# An antibody Fv against a MmcQ/YjbR family protein

The starting design was an antibody Fv that sat across strands, loops and the edge of a helix of its target, a MmcQ/YjbR family DNA-binding protein from Bacteroidota. All structures and binding outcomes here were computed, and none came from an assay.

Target: MTLEDLRQTCISLPHVTEDVKYGTDLCFSIGNKIFCGTRIEGPFRTGIKCEESDFAHLVEREGIVPMPRLSKTFWIRIEKANSLTPAEWKNYLRKSYALVLSTLPLKVRQSLK

Starting design: VH: QITLKESGPTLVKPTQTLTLTCTFSGFLLATTPTLVSWIRQPPGKALEWLASILRINLKKNNPSLKSRLTVTKDTSKNQVVLTMTNMDPVDTATYYCARRELLDDDNLVMAVWGQGTLVTVSS VL: DIQMTQSPSSLSTSVGDRVTITCRASQGILDLLAWYQQKPGKAPKLLIYAASSLLSGVASRFSGSGSGTDFTFTISSLQPEDVATYFCQQNLNMPYTFGQGTKLEIK

The two are predicted to dock like this:
Amino acid sequence: MTLEDLRQTCISLPHVTEDVKYGTDLCFSIGNKIFCGTRIEGPFRTGIKCEESDFAHLVEREGIVPMPRLSKTFWIRIEKANSLTPAEWKNYLRKSYALVLSTLPLKVRQSLK
Amino acid sequence: QITLKESGPTLVKPTQTLTLTCTFSGFLLATTPTLVSWIRQPPGKALEWLASILRINLKKNNPSLKSRLTVTKDTSKNQVVLTMTNMDPVDTATYYCARRELLDDDNLVMAVWGQGTLVTVSS
Amino acid sequence: DIQMTQSPSSLSTSVGDRVTITCRASQGILDLLAWYQQKPGKAPKLLIYAASSLLSGVASRFSGSGSGTDFTFTISSLQPEDVATYFCQQNLNMPYTFGQGTKLEIK
Repeated sequence: MTLEDLRQTCISLPHVTEDVKYGTDLCFSIGNKIFCGTRIEGPFRTGIKCEESDFAHLVEREGIVPMPRLSKTFWIRIEKANSLTPAEWKNYLRKSYALVLSTLPLKVRQSLK
Repeated sequence: QITLKESGPTLVKPTQTLTLTCTFSGFLLATTPTLVSWIRQPPGKALEWLASILRINLKKNNPSLKSRLTVTKDTSKNQVVLTMTNMDPVDTATYYCARRELLDDDNLVMAVWGQGTLVTVSS
Repeated sequence: DIQMTQSPSSLSTSVGDRVTITCRASQGILDLLAWYQQKPGKAPKLLIYAASSLLSGVASRFSGSGSGTDFTFTISSLQPEDVATYFCQQNLNMPYTFGQGTKLEIK
């Protein structure tokens, strides 16, 4: 999974916006809430939101840790791109998008259509 | 030693298109994935960020200038080019290109600046 | 957009004096703030990044502090060569925005 592949996967999802945030991160959002953040420059680092059951299994993998301050909402930090297969990357990115979308206020979700 | 140099016209008429080139020495755009940014400063006023190009050809423009800006990269010439359409006297400014460097693995900062080029827009 | 407001807009003081310049962000920016020095007719020179980290080669009399919305830039003992305009820049989100500047002069 290259940065370009990750970007193309994220922006292919409906209504996704992308911004450079936190100085070094390319962040992908739905309804102004981030569902994926990845480092543009320097050591690989990507954060995504997980379902509770996925979180429990994924954080046991080498190169995947609970995201600091966000572990109670089941965010993970992936520090090695090969800790997930290409198919797993697509699956978990789409799941993170869906989870964050579901947290948006109903009015916001309806405006996205 | 890394250096940047802006080049282009110093006088532009209203409605014309401005094209500025930033040429890099001691640094290869093809192999070094850092942000390259354009910034301007009207006389006596604050700096204004215009646009950036990322290592993955991601381009970000200041939304206040909308579609007036185009940034392109020519790695074979080691150049970044800014095009700004529909120039107006309020666009009179010194235009800078800058390279952002990654410090402490966490901070992309505008560490290397060109000398700047003054562009005057007048009828 | 994140607005950056500096205070004071200008300052005149004596060689050897302690200089303090403040910068306020319109929303939290963590420690993602840079300070620049700009002399007339010259490009800005980066002095401080991440609120408090000195760029290599910058004199130790320059310092910065703060996080969130309130930031301070200090020159511990003003030198004649420090006459310039100083400004902050938030580095959290695009569009990157700059303070209006503080013109520093010697009495």

Numbering is sequential along each chain. Binder residues are marked VH or VL, and unmarked residues belong to the target.

CDR-L1 and CDR-L3 met target V20, Y22 and G23, while CDR-H2 reached L3, E18, L26 and I40. CDR-H1 touched E41, and CDR-H3 lay beside T24 and the loop around E41, with VH D106 forming salt bridges to R39 and R45. Each trial edited the incumbent, the best design so far, and was compared with it.

## The Y22 loop and its flanks

Trial 1 made the edit VL L32G, removing a CDR-L1 side chain that rested against target Y22. The variant was predicted to bind far worse and was set aside. It could not be placed reliably on the target, probably because glycine left the aromatic ring uncovered and loosened the CDR.

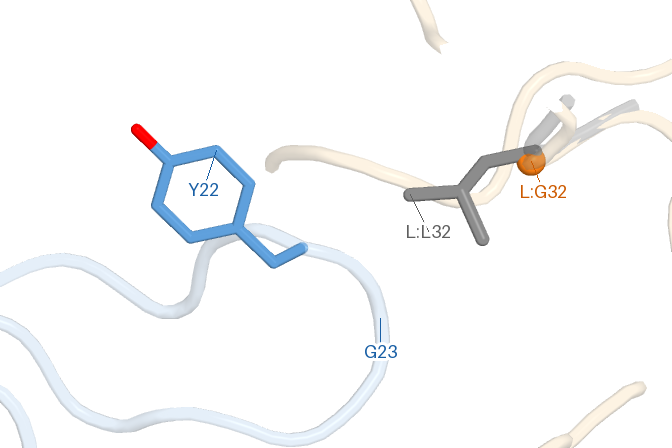
VL L32G is overlaid on the earlier pose near target Y22 and G23, with the old side chain gray, the new residue orange and the target blue. Throughout, dashed lines are the polar contacts of just the one model drawn; the text goes by what most predictions agree on, which may be fewer bonds.

Trial 2 combined VH L58Y, at a CDR-H2 contact with target L26, and VL L32V, beside Y22. The pair greatly underperformed in silico and was dropped. No dependable pose emerged. Valine may have fallen short of Y22, or the new tyrosine may have fitted poorly.

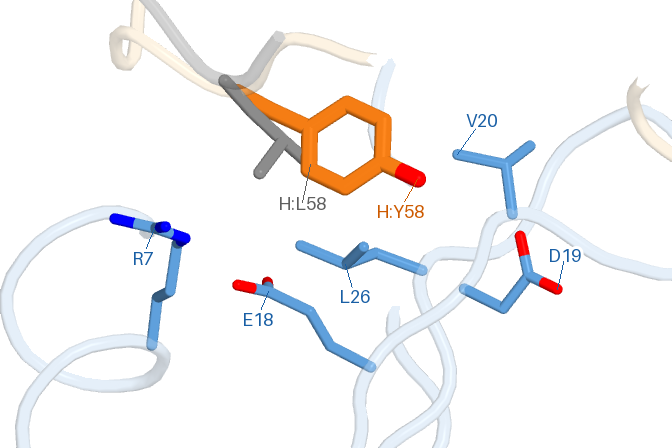
VH L58Y is shown with target R7, E18, D19, V20 and L26.

In trial 3, VH L102H changed a CDR-H3 residue lying against target E41, and VL M94V changed the CDR-L3 contact with V20. Together they were expected to reduce affinity sharply, so the incumbent stood. The binding geometry became uncertain, and lost nonpolar contact at either site could have been responsible.

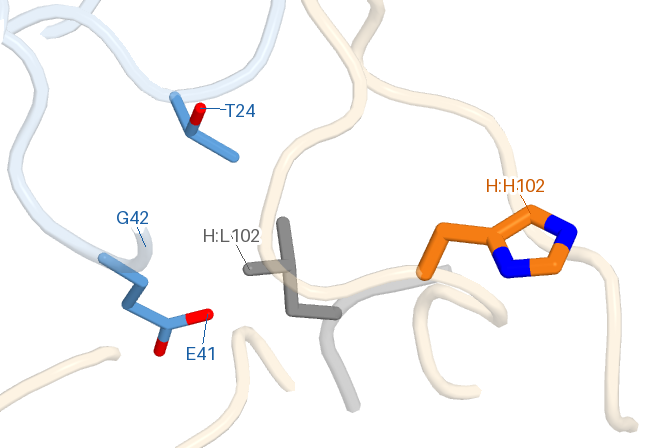
VH L102H appears beside target T24, E41 and G42.

Trial 4 introduced VH L108N where CDR-H3 leaned on target T24. The edit was predicted to be strongly deleterious and was rejected. The model gave no trustworthy arrangement, though one possible cost was burying an amide without hydrogen-bond partners.

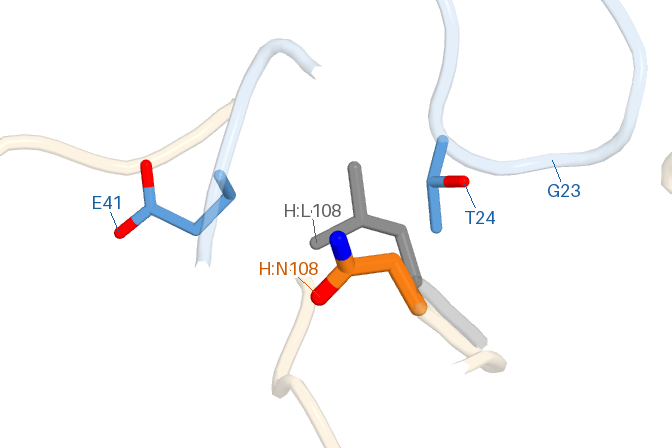
VH L108N is overlaid on the earlier pose near target G23, T24 and E41.

## The CDR-H2 and CDR-H3 surface

Trial 5 paired VH L58F, at the L26 contact, with VH R100N, whose CDR-H3 arginine only grazed target G23. The variant outperformed the start in silico and became the incumbent. VH F58 spread across E18, D19, V20 and L26, while VH N100 made no lasting contact. VH N57 gained packing and hydrogen bonds with E4, although VH K60 lost its hydrogen bond to the E18 backbone and VH D106 lost its salt bridges. The ring's broader coverage plausibly helped, but this trial did not separate the edits.

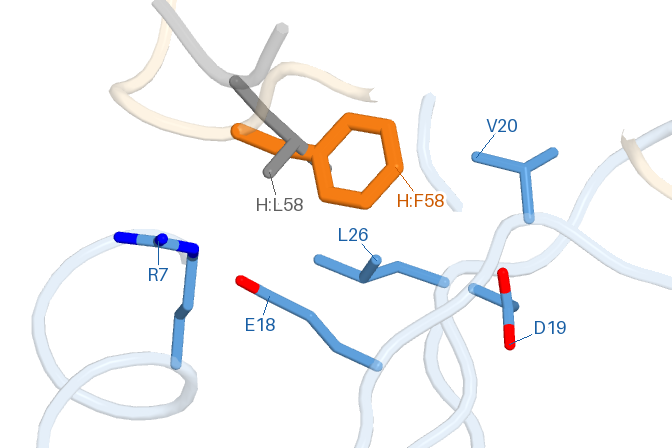
VH L58F is shown among target R7, E18, D19, V20 and L26.

In trial 6, VH L102D replaced the leucine against target E41. Predicted binding weakened greatly, and leucine stayed. No reliable complex was obtained, but a short carboxylate would probably both repel E41 and give up nonpolar contact.

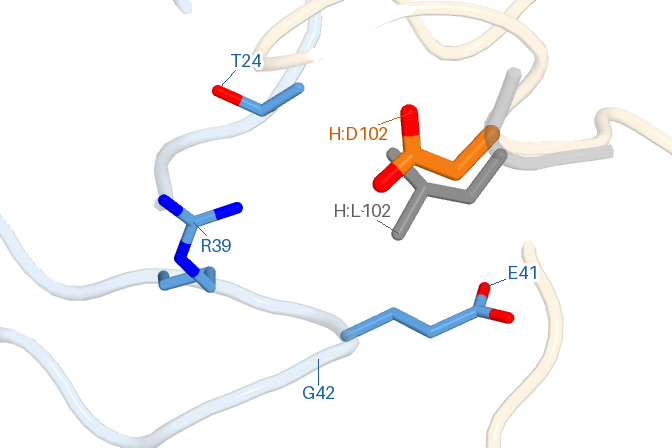
VH L102D is overlaid on the earlier pose near target T24, R39, E41 and G42.

Trial 7 tested VH L108Y on a leucine that now touched target G23, T24 and I40. This variant underperformed by a wide margin in silico and was discarded. Its placement was unresolved, leaving only the conjecture that the ring fitted badly in this particular background.

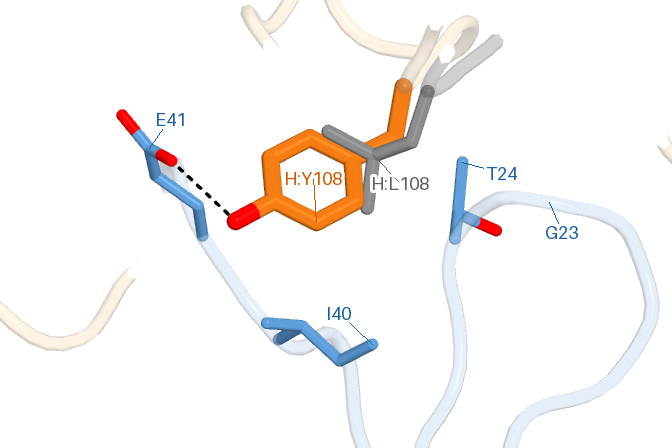
VH L108Y appears with target G23, T24, I40 and E41.

Trial 8 made VH R55H in CDR-H2. The arginine had originally hydrogen-bonded to the I40 backbone but had no persistent partner in the incumbent. The edit was predicted to be beneficial and was carried forward. Histidine settled against target I40, and VH K60 gained contact with D19. A compact ring seemed to suit the hydrophobic isoleucine better than a long, charged chain.

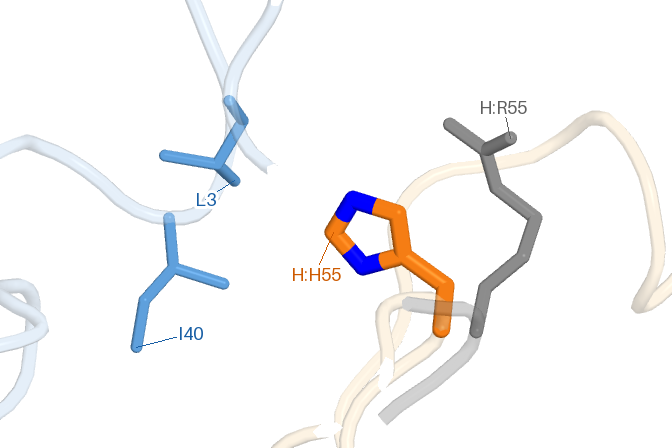
VH R55H is shown near target L3 and I40.

## Backbone contacts and the E41 loop

Trial 9 combined VH D105Y in CDR-H3 with VL L92H in CDR-L3. The aspartate's backbone had hydrogen-bonded to target R39, while the leucine lay against Y22 and bonded to it backbone to backbone. The pair was predicted to bind worse and was not kept. Those contacts all survived, and VH Y105 also reached P43, so the contacts did not explain the decline.

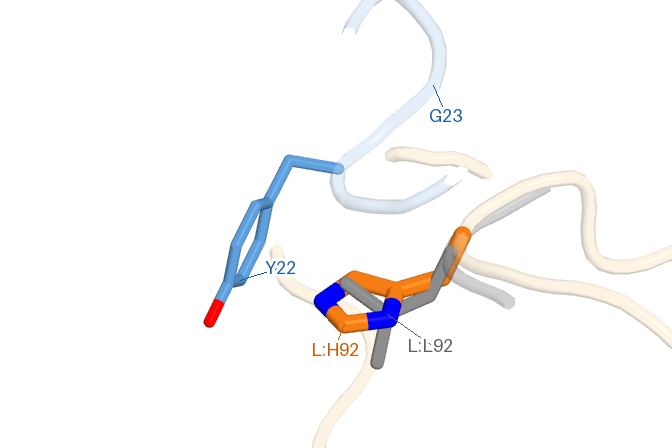
VL L92H appears beside target Y22 and G23.

Trial 10 altered that Y22 contact alone, with VL L92V. The edit was predicted to be neutral, leaving the incumbent in place. Valine preserved the packing and the backbone bond, and VH L108 picked up contact with E41. A smaller aliphatic side chain apparently sufficed.

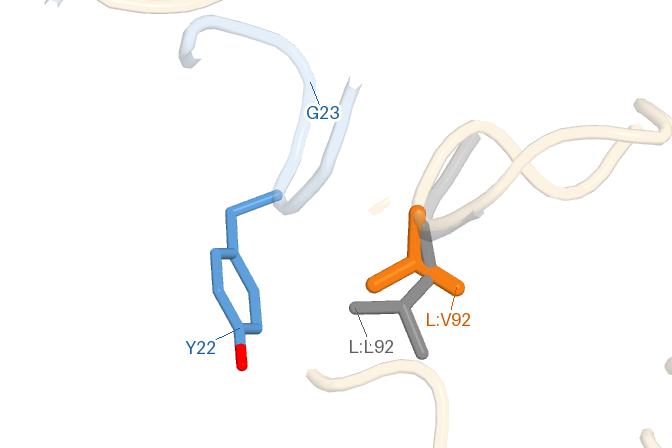
VL L92V is shown with target Y22 and G23.

In trial 11, VH L108A shortened a leucine that by then rested on target I40. This was expected to enhance affinity, and the variant became the incumbent. Alanine only brushed G23 and T24, while VH D106 regained its salt bridge with R45. A small nonpolar residue may have let CDR-H3 settle more favorably.

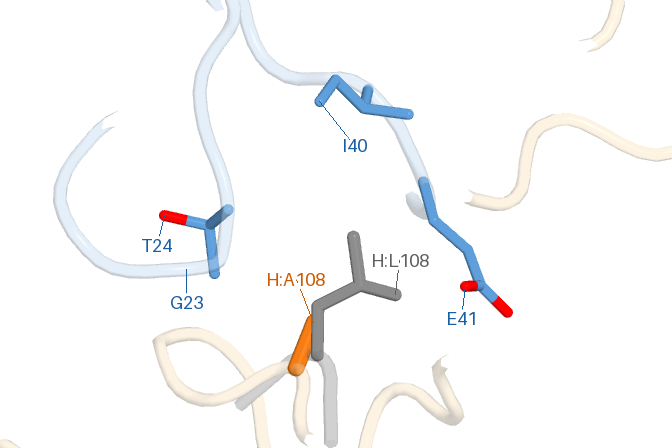
VH L108A appears among target G23, T24, I40 and E41.

Trial 12 applied VH D105G to the residue whose backbone bonded to target R39. Predicted binding was about the same, and aspartate was retained. Glycine kept the bond, while the VH D106 salt bridge moved from R45 to R39. The position therefore seemed to act mainly through its backbone.

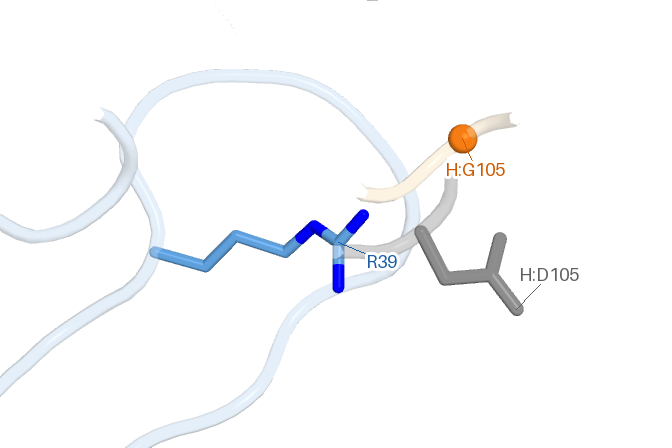
VH D105G is shown beside target R39.

Trial 13 joined VH A108Y, at the light contact with target G23 and T24, to VL L92I, at Y22. The combination performed about as well as the incumbent in silico and was not adopted. Isoleucine maintained the Y22 interactions, while VH Y108 lay against T24, I40 and E41 and hydrogen-bonded to E41. The contrast with trial 7 suggested that tolerance for tyrosine depended on context, which now included VH H55 and VL I92.

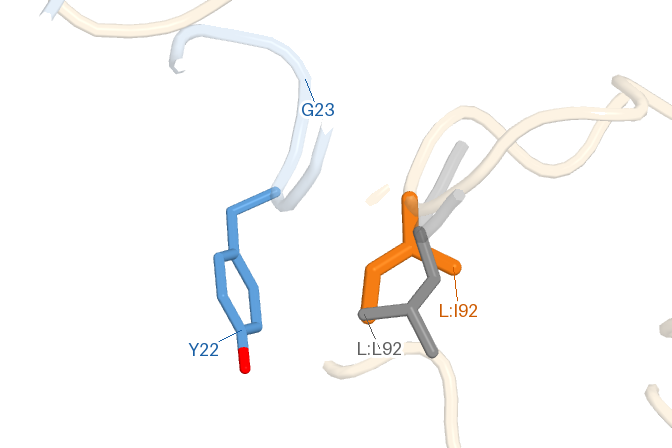
VL L92I appears with target Y22 and G23.

In trial 14, VH L102R replaced the leucine on target E41. The edit was expected to leave affinity essentially unchanged, and leucine remained. Arginine contacted E41 and G42 and hydrogen-bonded to the E41 backbone, but also approached the positively charged R39. Repulsion may have offset the added contacts.

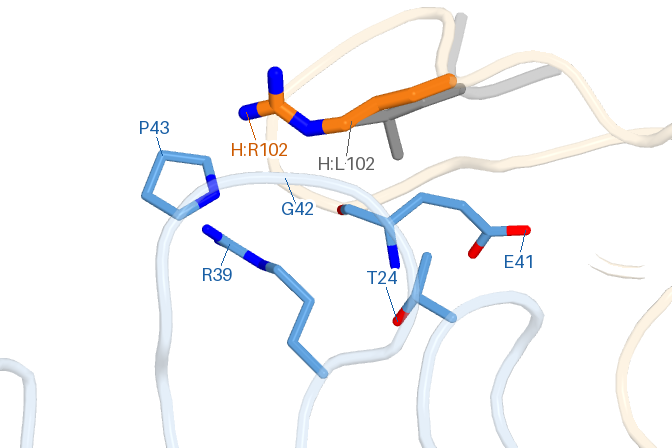
VH L102R is shown with target T24, R39, E41, G42 and P43.

## The stretch from E18 to G23

Trial 15 made the reversion VH F58L, removing the ring that covered target E18, D19, V20 and L26. It was predicted to weaken binding, so phenylalanine stayed. Leucine touched R7, E18 and L26, but VH I56 lost contact with E4 and VH N57 lost its hydrogen bonds there. This isolated a benefit of phenylalanine, which probably both covered the strand and positioned CDR-H2 against the helix.

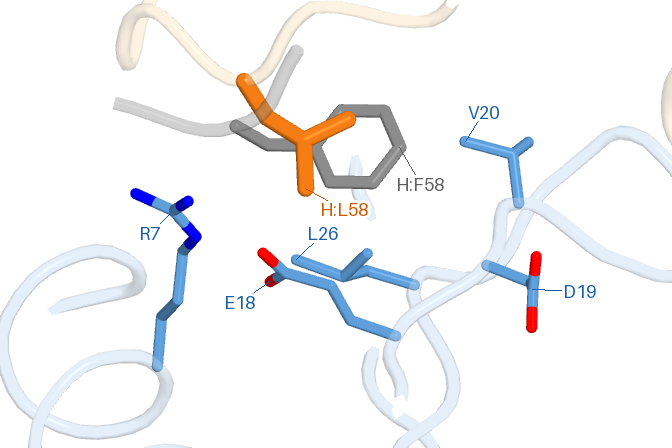
VH F58L appears among target R7, E18, D19, V20 and L26.

Trial 16 introduced VL M94N at the methionine lying on target V20. The variant underperformed in silico and was set aside. Asparagine instead touched and hydrogen-bonded to D19, while VH L35 met V20 and VL Y96 bonded to the V20 backbone. These gains apparently did not repay the loss of methionine's hydrophobic contact.

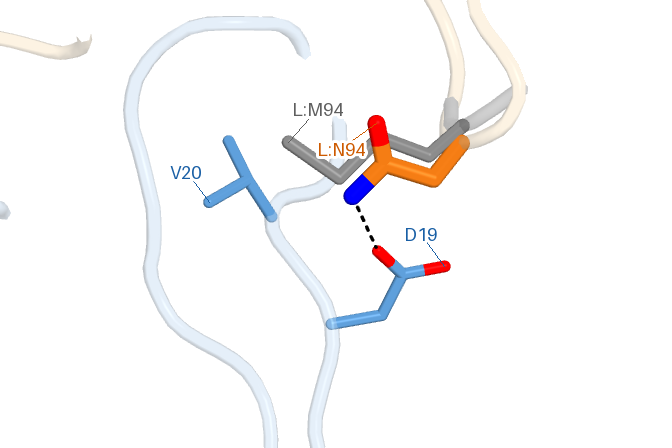
VL M94N is shown near target D19 and V20.

Trial 17 made VL N91D in CDR-L3, where the asparagine's backbone hydrogen-bonded to that of target G23. The edit was predicted to be deleterious and was rejected. Aspartate lost the bond and merely skimmed Y22 and G23. Since the two side chains are similar in shape, the added charge likely disturbed the loop.

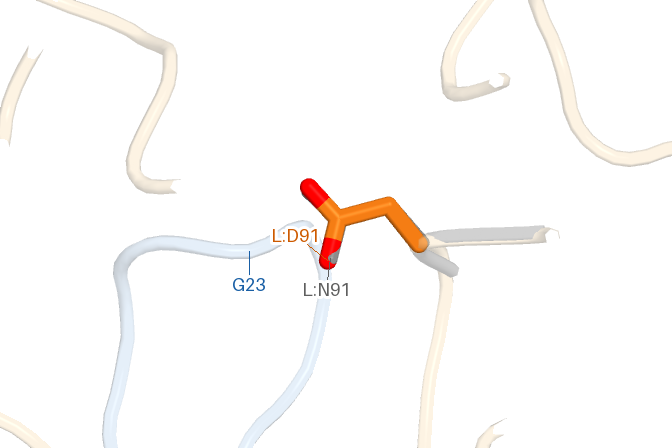
VL N91D appears beside target G23.

## The interface as a whole

The best design overall came from trial 11 and carried VH R55H, VH L58F, VH R100N and VH L108A. It was predicted to bind far better than the start, with a confidently modelled interface.

Final design: VH: QITLKESGPTLVKPTQTLTLTCTFSGFLLATTPTLVSWIRQPPGKALEWLASILHINFKKNNPSLKSRLTVTKDTSKNQVVLTMTNMDPVDTATYYCARNELLDDDNAVMAVWGQGTLVTVSS VL: DIQMTQSPSSLSTSVGDRVTITCRASQGILDLLAWYQQKPGKAPKLLIYAASSLLSGVASRFSGSGSGTDFTFTISSLQPEDVATYFCQQNLNMPYTFGQGTKLEIK

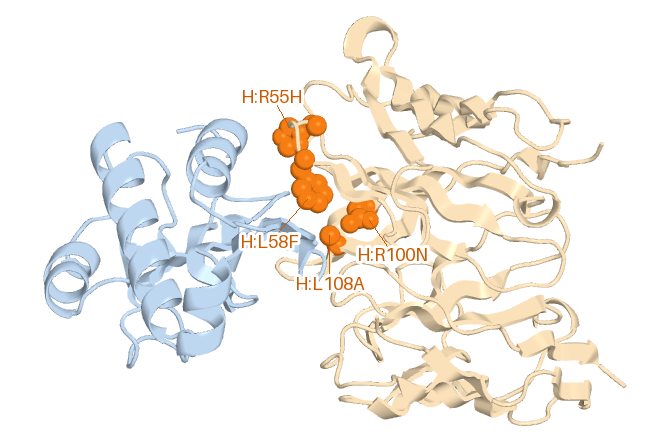
The final complex shows the target in pale blue, the binder in pale orange and the side chains that differ from the start as orange spheres.

The predictions favored nonpolar cover along the target's E18 to L26 segment: phenylalanine at VH 58, methionine at VL 94 on V20, and leucine at VL 32 with an aliphatic residue at VL 92 around Y22. Hydrogen bonds from VL N91 and VL L92 to the target backbone, and from VH N57 to the helix, supported that cover.

Around the E41 loop, VH P33 and VH L54 supplied packing, VH 105 a backbone bond and VH D106 a salt bridge. Here the predictions favored histidine over arginine at VH 55, leucine or arginine at VH 102, and alanine at VH 108, where tyrosine was tolerated in only one setting. The contribution of VH R100N was never isolated. They argued against glycine at VL 32, asparagine at VL 94 or VH 108, and aspartate at VL 91 or VH 102.